# A minibinder and its interface with a rhodanese domain

The starting design is an 88-residue minibinder that lays two helices against its target, a rhodanese domain-containing protein from Pseudomonadota.

Target sequence: MMKTPKVFISEVKAAVEEVTVDDLMVALTQPDVILIDVRESEEYQHGHINGSVNFPRGILEAKICSHPLLVHHCEEQDAINDLAQRSVYLICKTGGRSALAAKSLTDMGHKYVFSVAGGMDEWQRKQLPISH

Starting design: SRYERVQRIYRRKVPRLAKLIDELERLGVDDPELEKFLREKYDKVFALVGELKAAMDGPEAEKERIAREMLETVLEIIARVEEVLAKQ

Structure prediction before any mutation:
Amino acid sequence: MMKTPKVFISEVKAAVEEVTVDDLMVALTQPDVILIDVRESEEYQHGHINGSVNFPRGILEAKICSHPLLVHHCEEQDAINDLAQRSVYLICKTGGRSALAAKSLTDMGHKYVFSVAGGMDEWQRKQLPISH
Amino acid sequence: SRYERVQRIYRRKVPRLAKLIDELERLGVDDPELEKFLREKYDKVFALVGELKAAMDGPEAEKERIAREMLETVLEIIARVEEVLAKQ
Repeated sequence: MMKTPKVFISEVKAAVEEVTVDDLMVALTQPDVILIDVRESEEYQHGHINGSVNFPRGILEAKICSHPLLVHHCEEQDAINDLAQRSVYLICKTGGRSALAAKSLTDMGHKYVFSVAGGMDEWQRKQLPISH
Repeated sequence: SRYERVQRIYRRKVPRLAKLIDELERLGVDDPELEKFLREKYDKVFALVGELKAAMDGPEAEKERIAREMLETVLEIIARVEEVLAKQ
């Protein structure tokens, strides 16, 4: 029987590493950490975490080597090797899209990939900093 | 380098900051003045991290200046949270 979306997302969350918005807040004090916002561009424009890069979920894998910390590499394999050594945090509105994105990057071979539980909703509920 | 020394100190403070934030949450501390202070200091740290990223290929003295300001700000956060927790 086909899984409902709720059951499927719950299983994906159990298979990836989830972190809290407080974990993310502390991680972002480190300049070599990557934070990717996988929401649609309009959602990002209405408020996002300073220092995040917007790669909507549907294009994430195709765009990830274009991240500003990686774009200096001449060869894609060098960018991938660099990326593999970094902590990558993924955020969306509520934690569903980012969990699916974390699973996708994990399947690509990323070992330090984290989905932010509660997403931007929880970040804003805790009144943590927002940029426009 | 002086920059690398400052960064080493800064990295050692990050776990302490994480522990203190966890303790505030565990105790359910409700302190509006602390919340305002933390928001302002987090804004400052995030801005400084952005400055540091932009300065990474530039002069060592500029990287050191930014890193020292980052460290000073985190130390301010740690000290204020410790003060609030001590009153619990």

Every structure and change in binding described here is computed rather than measured.

Binder helix 2 supplies much of the interface. Its Tyr42 and Phe46 rest on a largely nonpolar patch formed by target Met25, Leu28, Trp123, Leu128 and Pro129, and its later turns run past target Thr29 and Pro31. On binder helix 1, Tyr10 hydrogen-bonds to the backbone of target Thr29, Ile21 lies against target Asp22, and Glu25 forms a salt bridge with target Lys126.

Each round alters the reference, meaning the best design so far, and is compared with it.

## The face of helix 2

Round 1. True or false: compared with the starting design, Y42F changes binding very little?

Prediction: False; binding improves greatly. Binder Tyr42 lies against target Met25, Leu128 and Pro129, whereas Phe42 settles on Met25 and Thr29. Binder Ile21 also gains contact with target Val26. Removing the hydroxyl probably lets the ring fit this surface without burying a polar group. The variant becomes the reference.

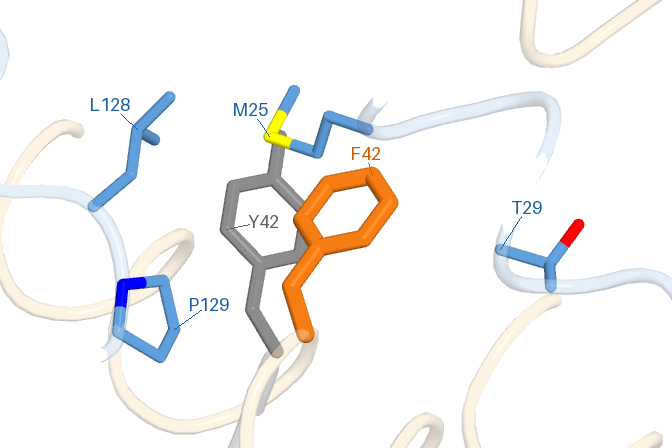
Y42F with target Met25, Thr29, Leu128 and Pro129, showing the old side chain in gray, the new one in orange and target residues in blue. Only one of the repeated predictions is pictured each time, with dashes for its possible hydrogen bonds; the discussion ignores those that don't recur across predictions.

Round 2. Relative to the reference, would L52E be expected to raise or lower binding?

Prediction: Neither; binding likely stays about the same. Binder Glu52 touches target Pro31 just as leucine does, perhaps using its carbon stem while the charge stays in water. The reference stands.

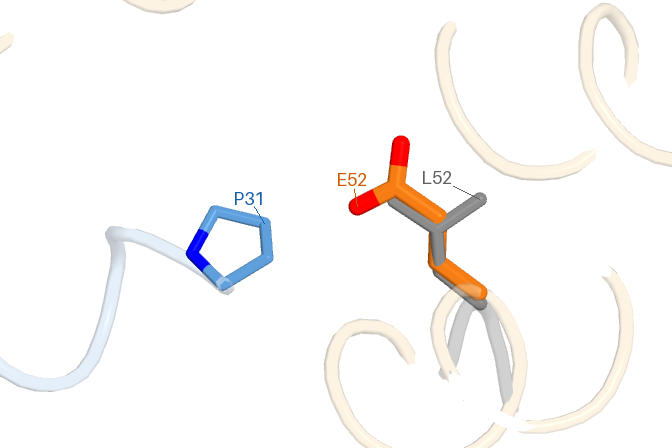
L52E beside target Pro31.

Round 3. What effect does R39D+V49E have on affinity?

Prediction: Affinity decreases sharply. In the reference, binder Arg39 grazes target Gln127 and Pro129, and binder Val49 rests on target Thr29 and Pro31. The variant cannot be placed reliably on the target, so its contacts are unknown. Burying a charge at position 49 is a plausible cause, but either substitution could be responsible, and neither is kept.

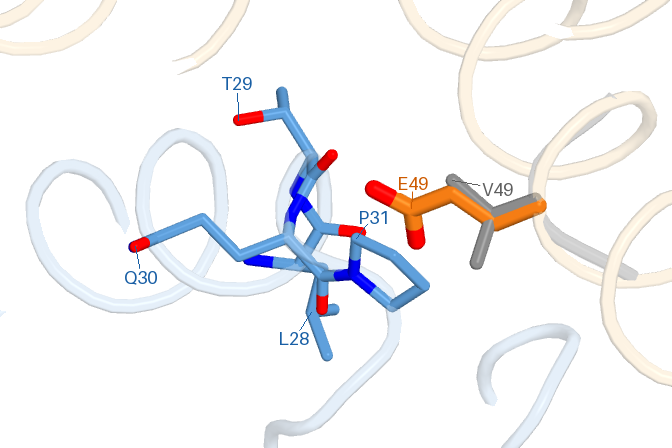
V49E, with the variant laid onto the reference pose, near target Leu28, Thr29, Gln30 and Pro31.

Round 4. Does the V45A variant gain or lose affinity?

Prediction: Neither; affinity is essentially unchanged. Binder Val45 sits against target Thr29, which the shorter alanine hardly reaches. That contact appears to contribute little. The reference keeps valine.

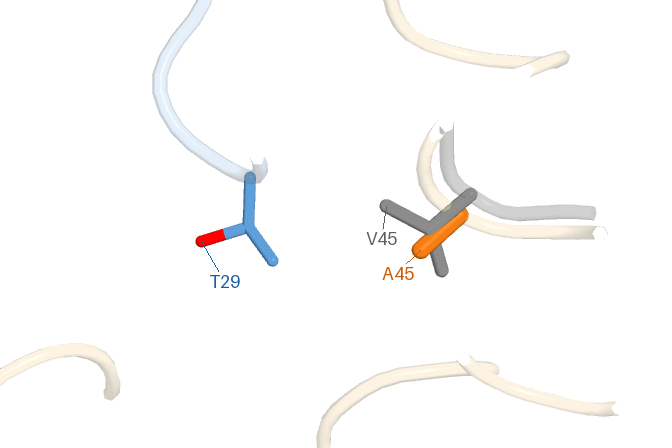
V45A beside target Thr29.

## Where both helices meet the target

Round 5. A colleague thinks I21L+F46M binds more poorly than the reference. Is that so?

Prediction: Yes, much more poorly. Binder Phe46 spans target Met25, Leu28, Trp123 and Pro129, but methionine retains only Leu28. Binder Ile21 covers target Asp22, Met25 and Val26, while leucine merely brushes Val26. Binder Leu17 and Asp43 also lose their hold on target Val26 and Pro129, respectively. Packing thins along both helices, which seems to outweigh a new salt bridge from binder Arg11 to target Asp32. The pair is dropped, with each substitution's share unresolved.

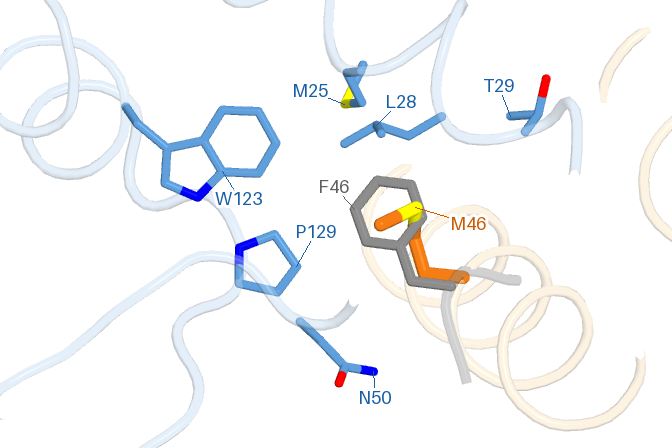
F46M among target Met25, Leu28, Thr29, Asn50, Trp123 and Pro129.

Round 6. True or false: E25Q+F42R makes very little difference to binding?

Prediction: False; binding deteriorates greatly. No dependable arrangement of the complex emerges. Glutamine removes the charge that binder Glu25 holds near target Asp22 and pairs with target Lys126. Arginine puts a charge where binder Phe42 meets target Met25 and Thr29. A lost salt bridge, a buried charge or both may explain the result. The reference stays.

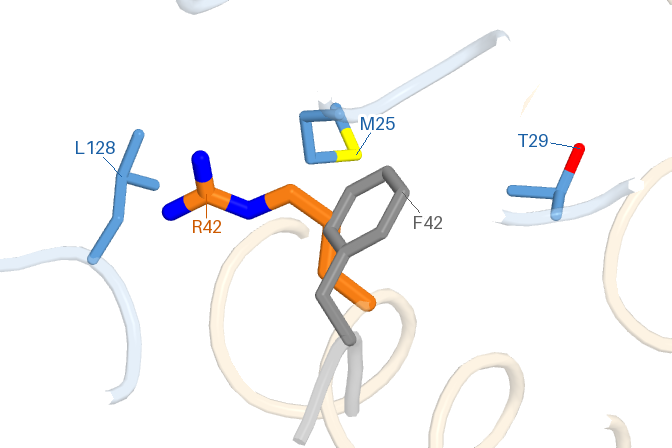
F42R with target Met25, Thr29 and Leu128.

Round 7. Would L17W+F42M be expected to raise or lower binding?

Prediction: Lower it, most likely by a wide margin. Binder residue 17, on helix 1, moves from target Val26 to Met25, and binder residue 42 leaves target Met25 and Thr29 for Leu128 and Pro129. The whole binder shifts: its Val14 trades target Gln30 for Val26, its Glu25 gains a salt bridge with target Arg125, its Tyr10 loses the backbone hydrogen bond, and its Ile21 leaves target Asp22. The bulky tryptophan may force this movement, though losing the ring at 42 could contribute. Neither substitution is kept.

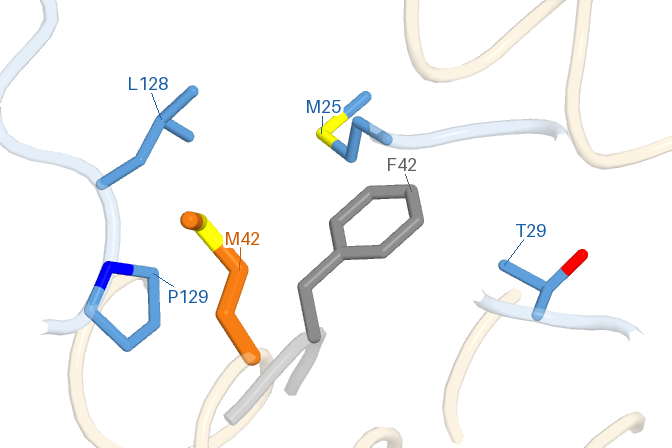
F42M with target Met25, Thr29, Leu128 and Pro129.

## Around the target's loop prolines

Round 8. How does Q7F+L52R affect affinity?

Prediction: Affinity decreases. On binder helix 1, Phe7 presses on target Pro31, which glutamine only skims. Binder Arg52 keeps leucine's contact with that proline, but binder Lys53 loses its own, and binder Arg11 gains a salt bridge with target Asp32. These contacts do not clearly explain the decline. The pair is set aside.

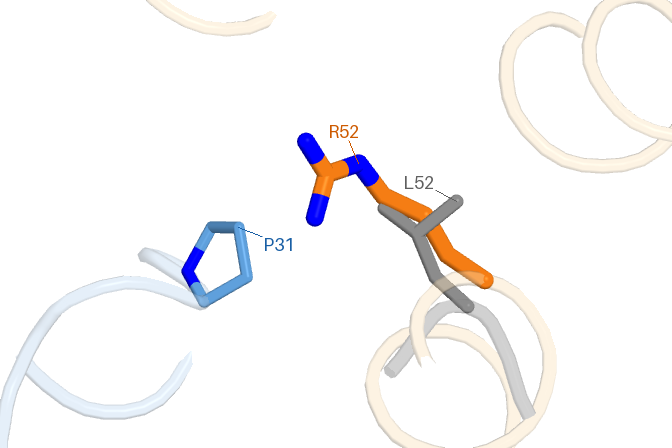
L52R beside target Pro31.

Round 9. Does the D43T variant gain or lose affinity?

Prediction: It gains affinity. Both side chains at binder position 43, on helix 2, lie against target Pro129, so the contact alone gives no reason. Threonine is uncharged and carries a methyl group, which plausibly suits a proline ring better than a carboxylate does. D43T joins Y42F in the reference.

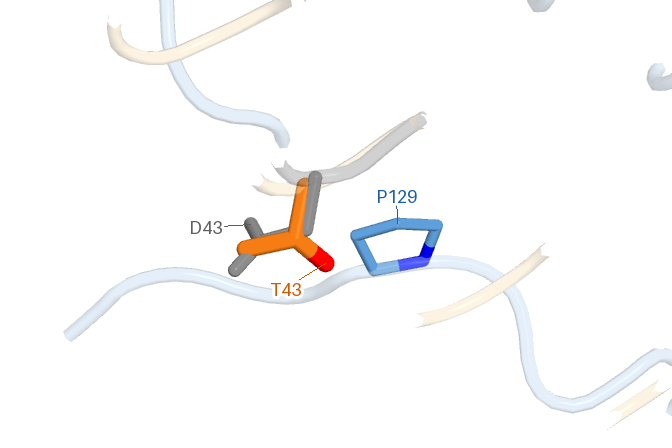
D43T beside target Pro129.

## Along the target helix bearing Val26

Round 10. Is a colleague justified in expecting L17F to bind more poorly than the reference?

Prediction: Yes, far more poorly. Binder Leu17 rests on target Val26, and phenylalanine keeps that contact while also reaching target Thr29. No lost contact accounts for the drop; the rigid ring may simply fit the space badly. Leucine stays.

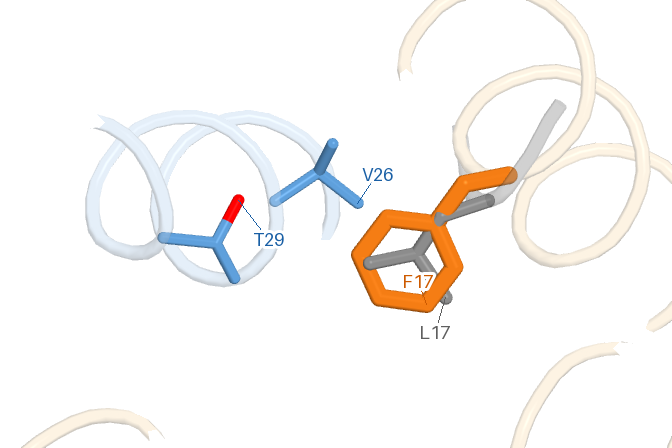
L17F with target Val26 and Thr29.

Round 11. True or false: I21D leaves binding nearly unchanged?

Prediction: False; binding deteriorates. Binder Ile21 covers target Asp22, Met25 and Val26. Aspartate gives up that packing and brings a negative charge close to target Asp22. Both effects probably hurt, and a new contact between binder Lys53 and target Leu69 does not compensate. Isoleucine stays.

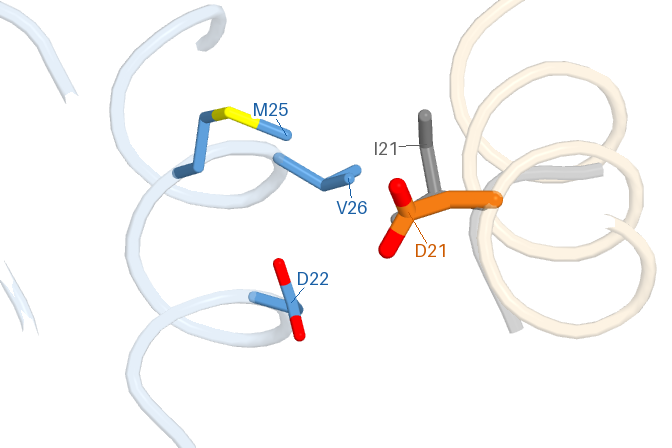
I21D with target Asp22, Met25 and Val26.

Round 12. Should F42L+F46V raise or lower binding relative to the reference?

Prediction: Lower it, most likely, and steeply. Binder Leu42 keeps target Met25 but loses Thr29. Binder Val46 reaches only target Leu28, giving up Met25, Trp123 and Pro129. Helix 1 loosens too, as binder Leu17 leaves target Val26 and binder Ile21 leaves target Asp22 and Met25. Binder Arg11 pairs with target Asp32, while binder Glu25 approaches the like charge of target Asp23. Together, these smaller side chains seem unable to fill the space the rings occupy. Both rings remain.

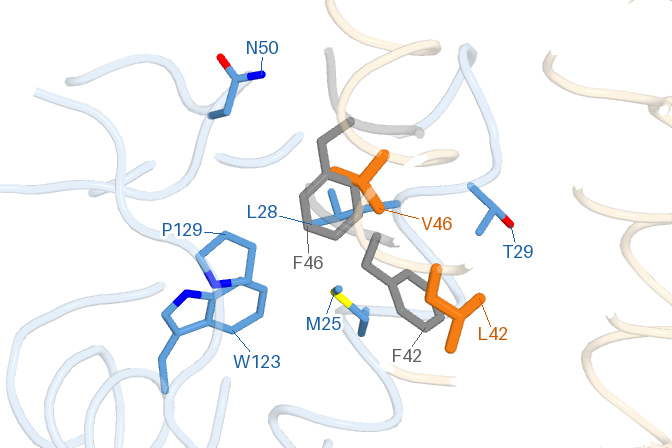
F42L+F46V among target Met25, Leu28, Thr29, Asn50, Trp123 and Pro129.

Round 13. What does L17H do to affinity?

Prediction: Affinity decreases greatly. Binder His17 still touches target Val26, and binder Glu25 now lies against target Asp22. Histidine is a polar partner for valine, but nonpolar phenylalanine also fares badly here, as does the pair containing tryptophan. Ring shape is therefore a plausible common cause. The reference keeps leucine.

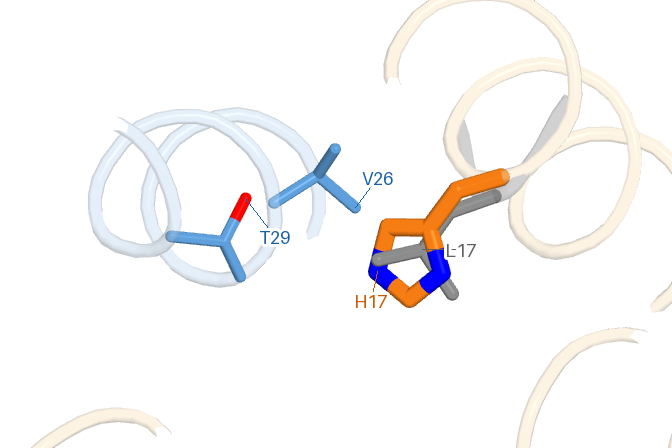
L17H with target Val26 and Thr29.

## The periphery and the central patch

Round 14. Does the P32E variant gain or lose affinity?

Prediction: Neither; affinity holds about level. Binder position 32 lies early in helix 2, where neither proline nor glutamate makes lasting contact with the target, which probably explains the indifference. The reference is unchanged.

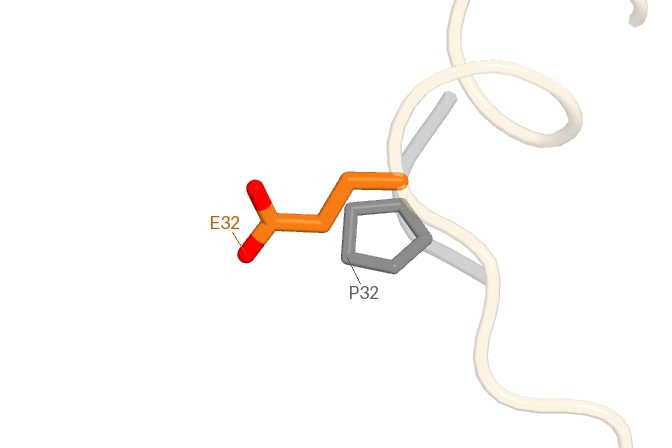
P32E, with no target residue near enough to be drawn.

Round 15. A colleague suspects that D22R+F46W binds more poorly than the reference. Does it?

Prediction: No, it binds more strongly. Binder Asp22, on helix 1, sits near the like charge of target Asp23, and arginine turns that repulsion into a salt bridge. Binder Trp46 keeps phenylalanine's contacts with target Met25, Leu28, Trp123 and Pro129, adds Thr29, and hydrogen-bonds to the Met25 backbone, a bond that a tryptophan ring can donate and a phenylalanine ring cannot.

Nearby, binder Glu25 exchanges its salt bridge with target Lys126 for packing and a hydrogen bond with target Thr20, and binder Arg39 settles on target Leu128. Binder Ile21 and Leu52 lose contact with target Met25 and Pro31, respectively. Both substitutions make chemical sense, but neither can be credited alone. Both enter the reference.

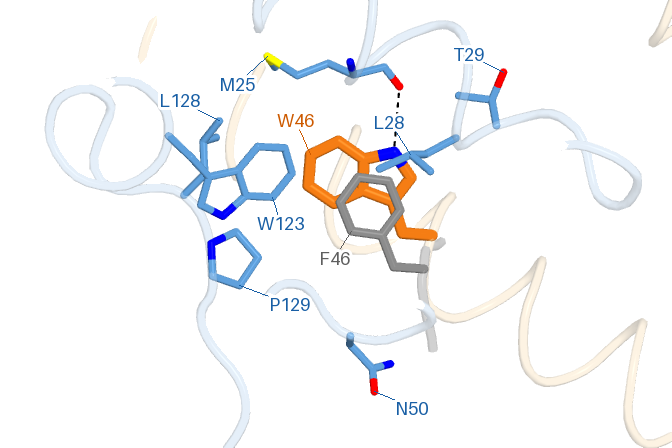
F46W among target Met25, Leu28, Thr29, Asn50, Trp123, Leu128 and Pro129.

Round 16. True or false: compared with the reference, Y10N changes binding very little?

Prediction: True. Binder Tyr10 lies on target Thr29 and hydrogen-bonds to its backbone, whereas asparagine only grazes target Gln30. Binder Leu52 regains target Pro31, and binder Glu25 lets go of target Thr20. The tyrosine's contacts appear dispensable, or else are offset by these adjustments. The reference keeps Tyr10.

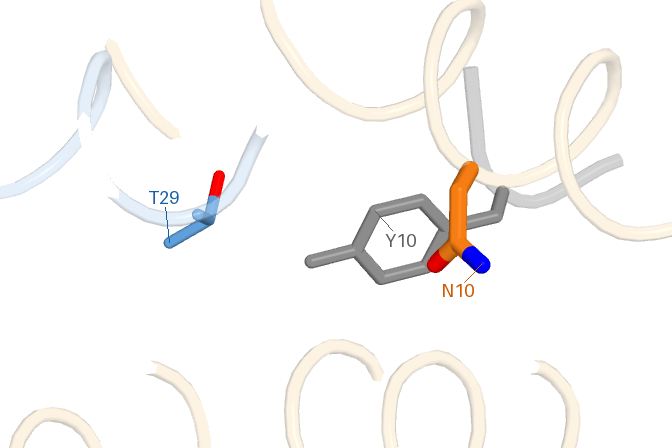
Y10N beside target Thr29.

## The whole interface

The best design overall carries D22R+Y42F+D43T+F46W. It is predicted to bind far better than the starting design, and its interface is modelled with confidence.

Final design: SRYERVQRIYRRKVPRLAKLIRELERLGVDDPELEKFLREKFTKVWALVGELKAAMDGPEAEKERIAREMLETVLEIIARVEEVLAKQ

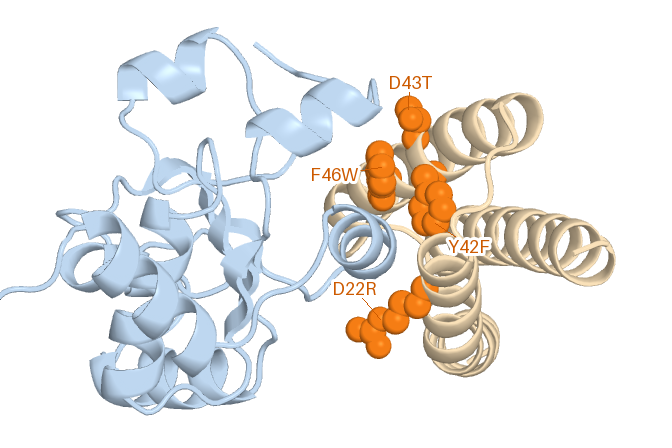
The final complex, with the target in pale blue, the binder in pale orange and the side chains of D22R+Y42F+D43T+F46W as orange spheres.

The predictions favor an aromatic core on binder helix 2, facing the patch around target Met25: phenylalanine rather than tyrosine at 42, and tryptophan at 46. Beside them, threonine is preferred to aspartate at 43, against target Pro129. On helix 1, they favor aliphatic Leu17 and Ile21 over target Val26, and a positive Arg22 opposite target Asp23, although Arg22 and Trp46 are supported only as a pair. Binder positions 10, 32, 45 and 52 each tolerate the substitution tried there alone.

The predictions argue against rings at binder position 17 and a negative charge at 21. On the less direct evidence of paired substitutions, they also discourage giving up the aromatic rings at 42 and 46 or placing a charge at 42 or 49.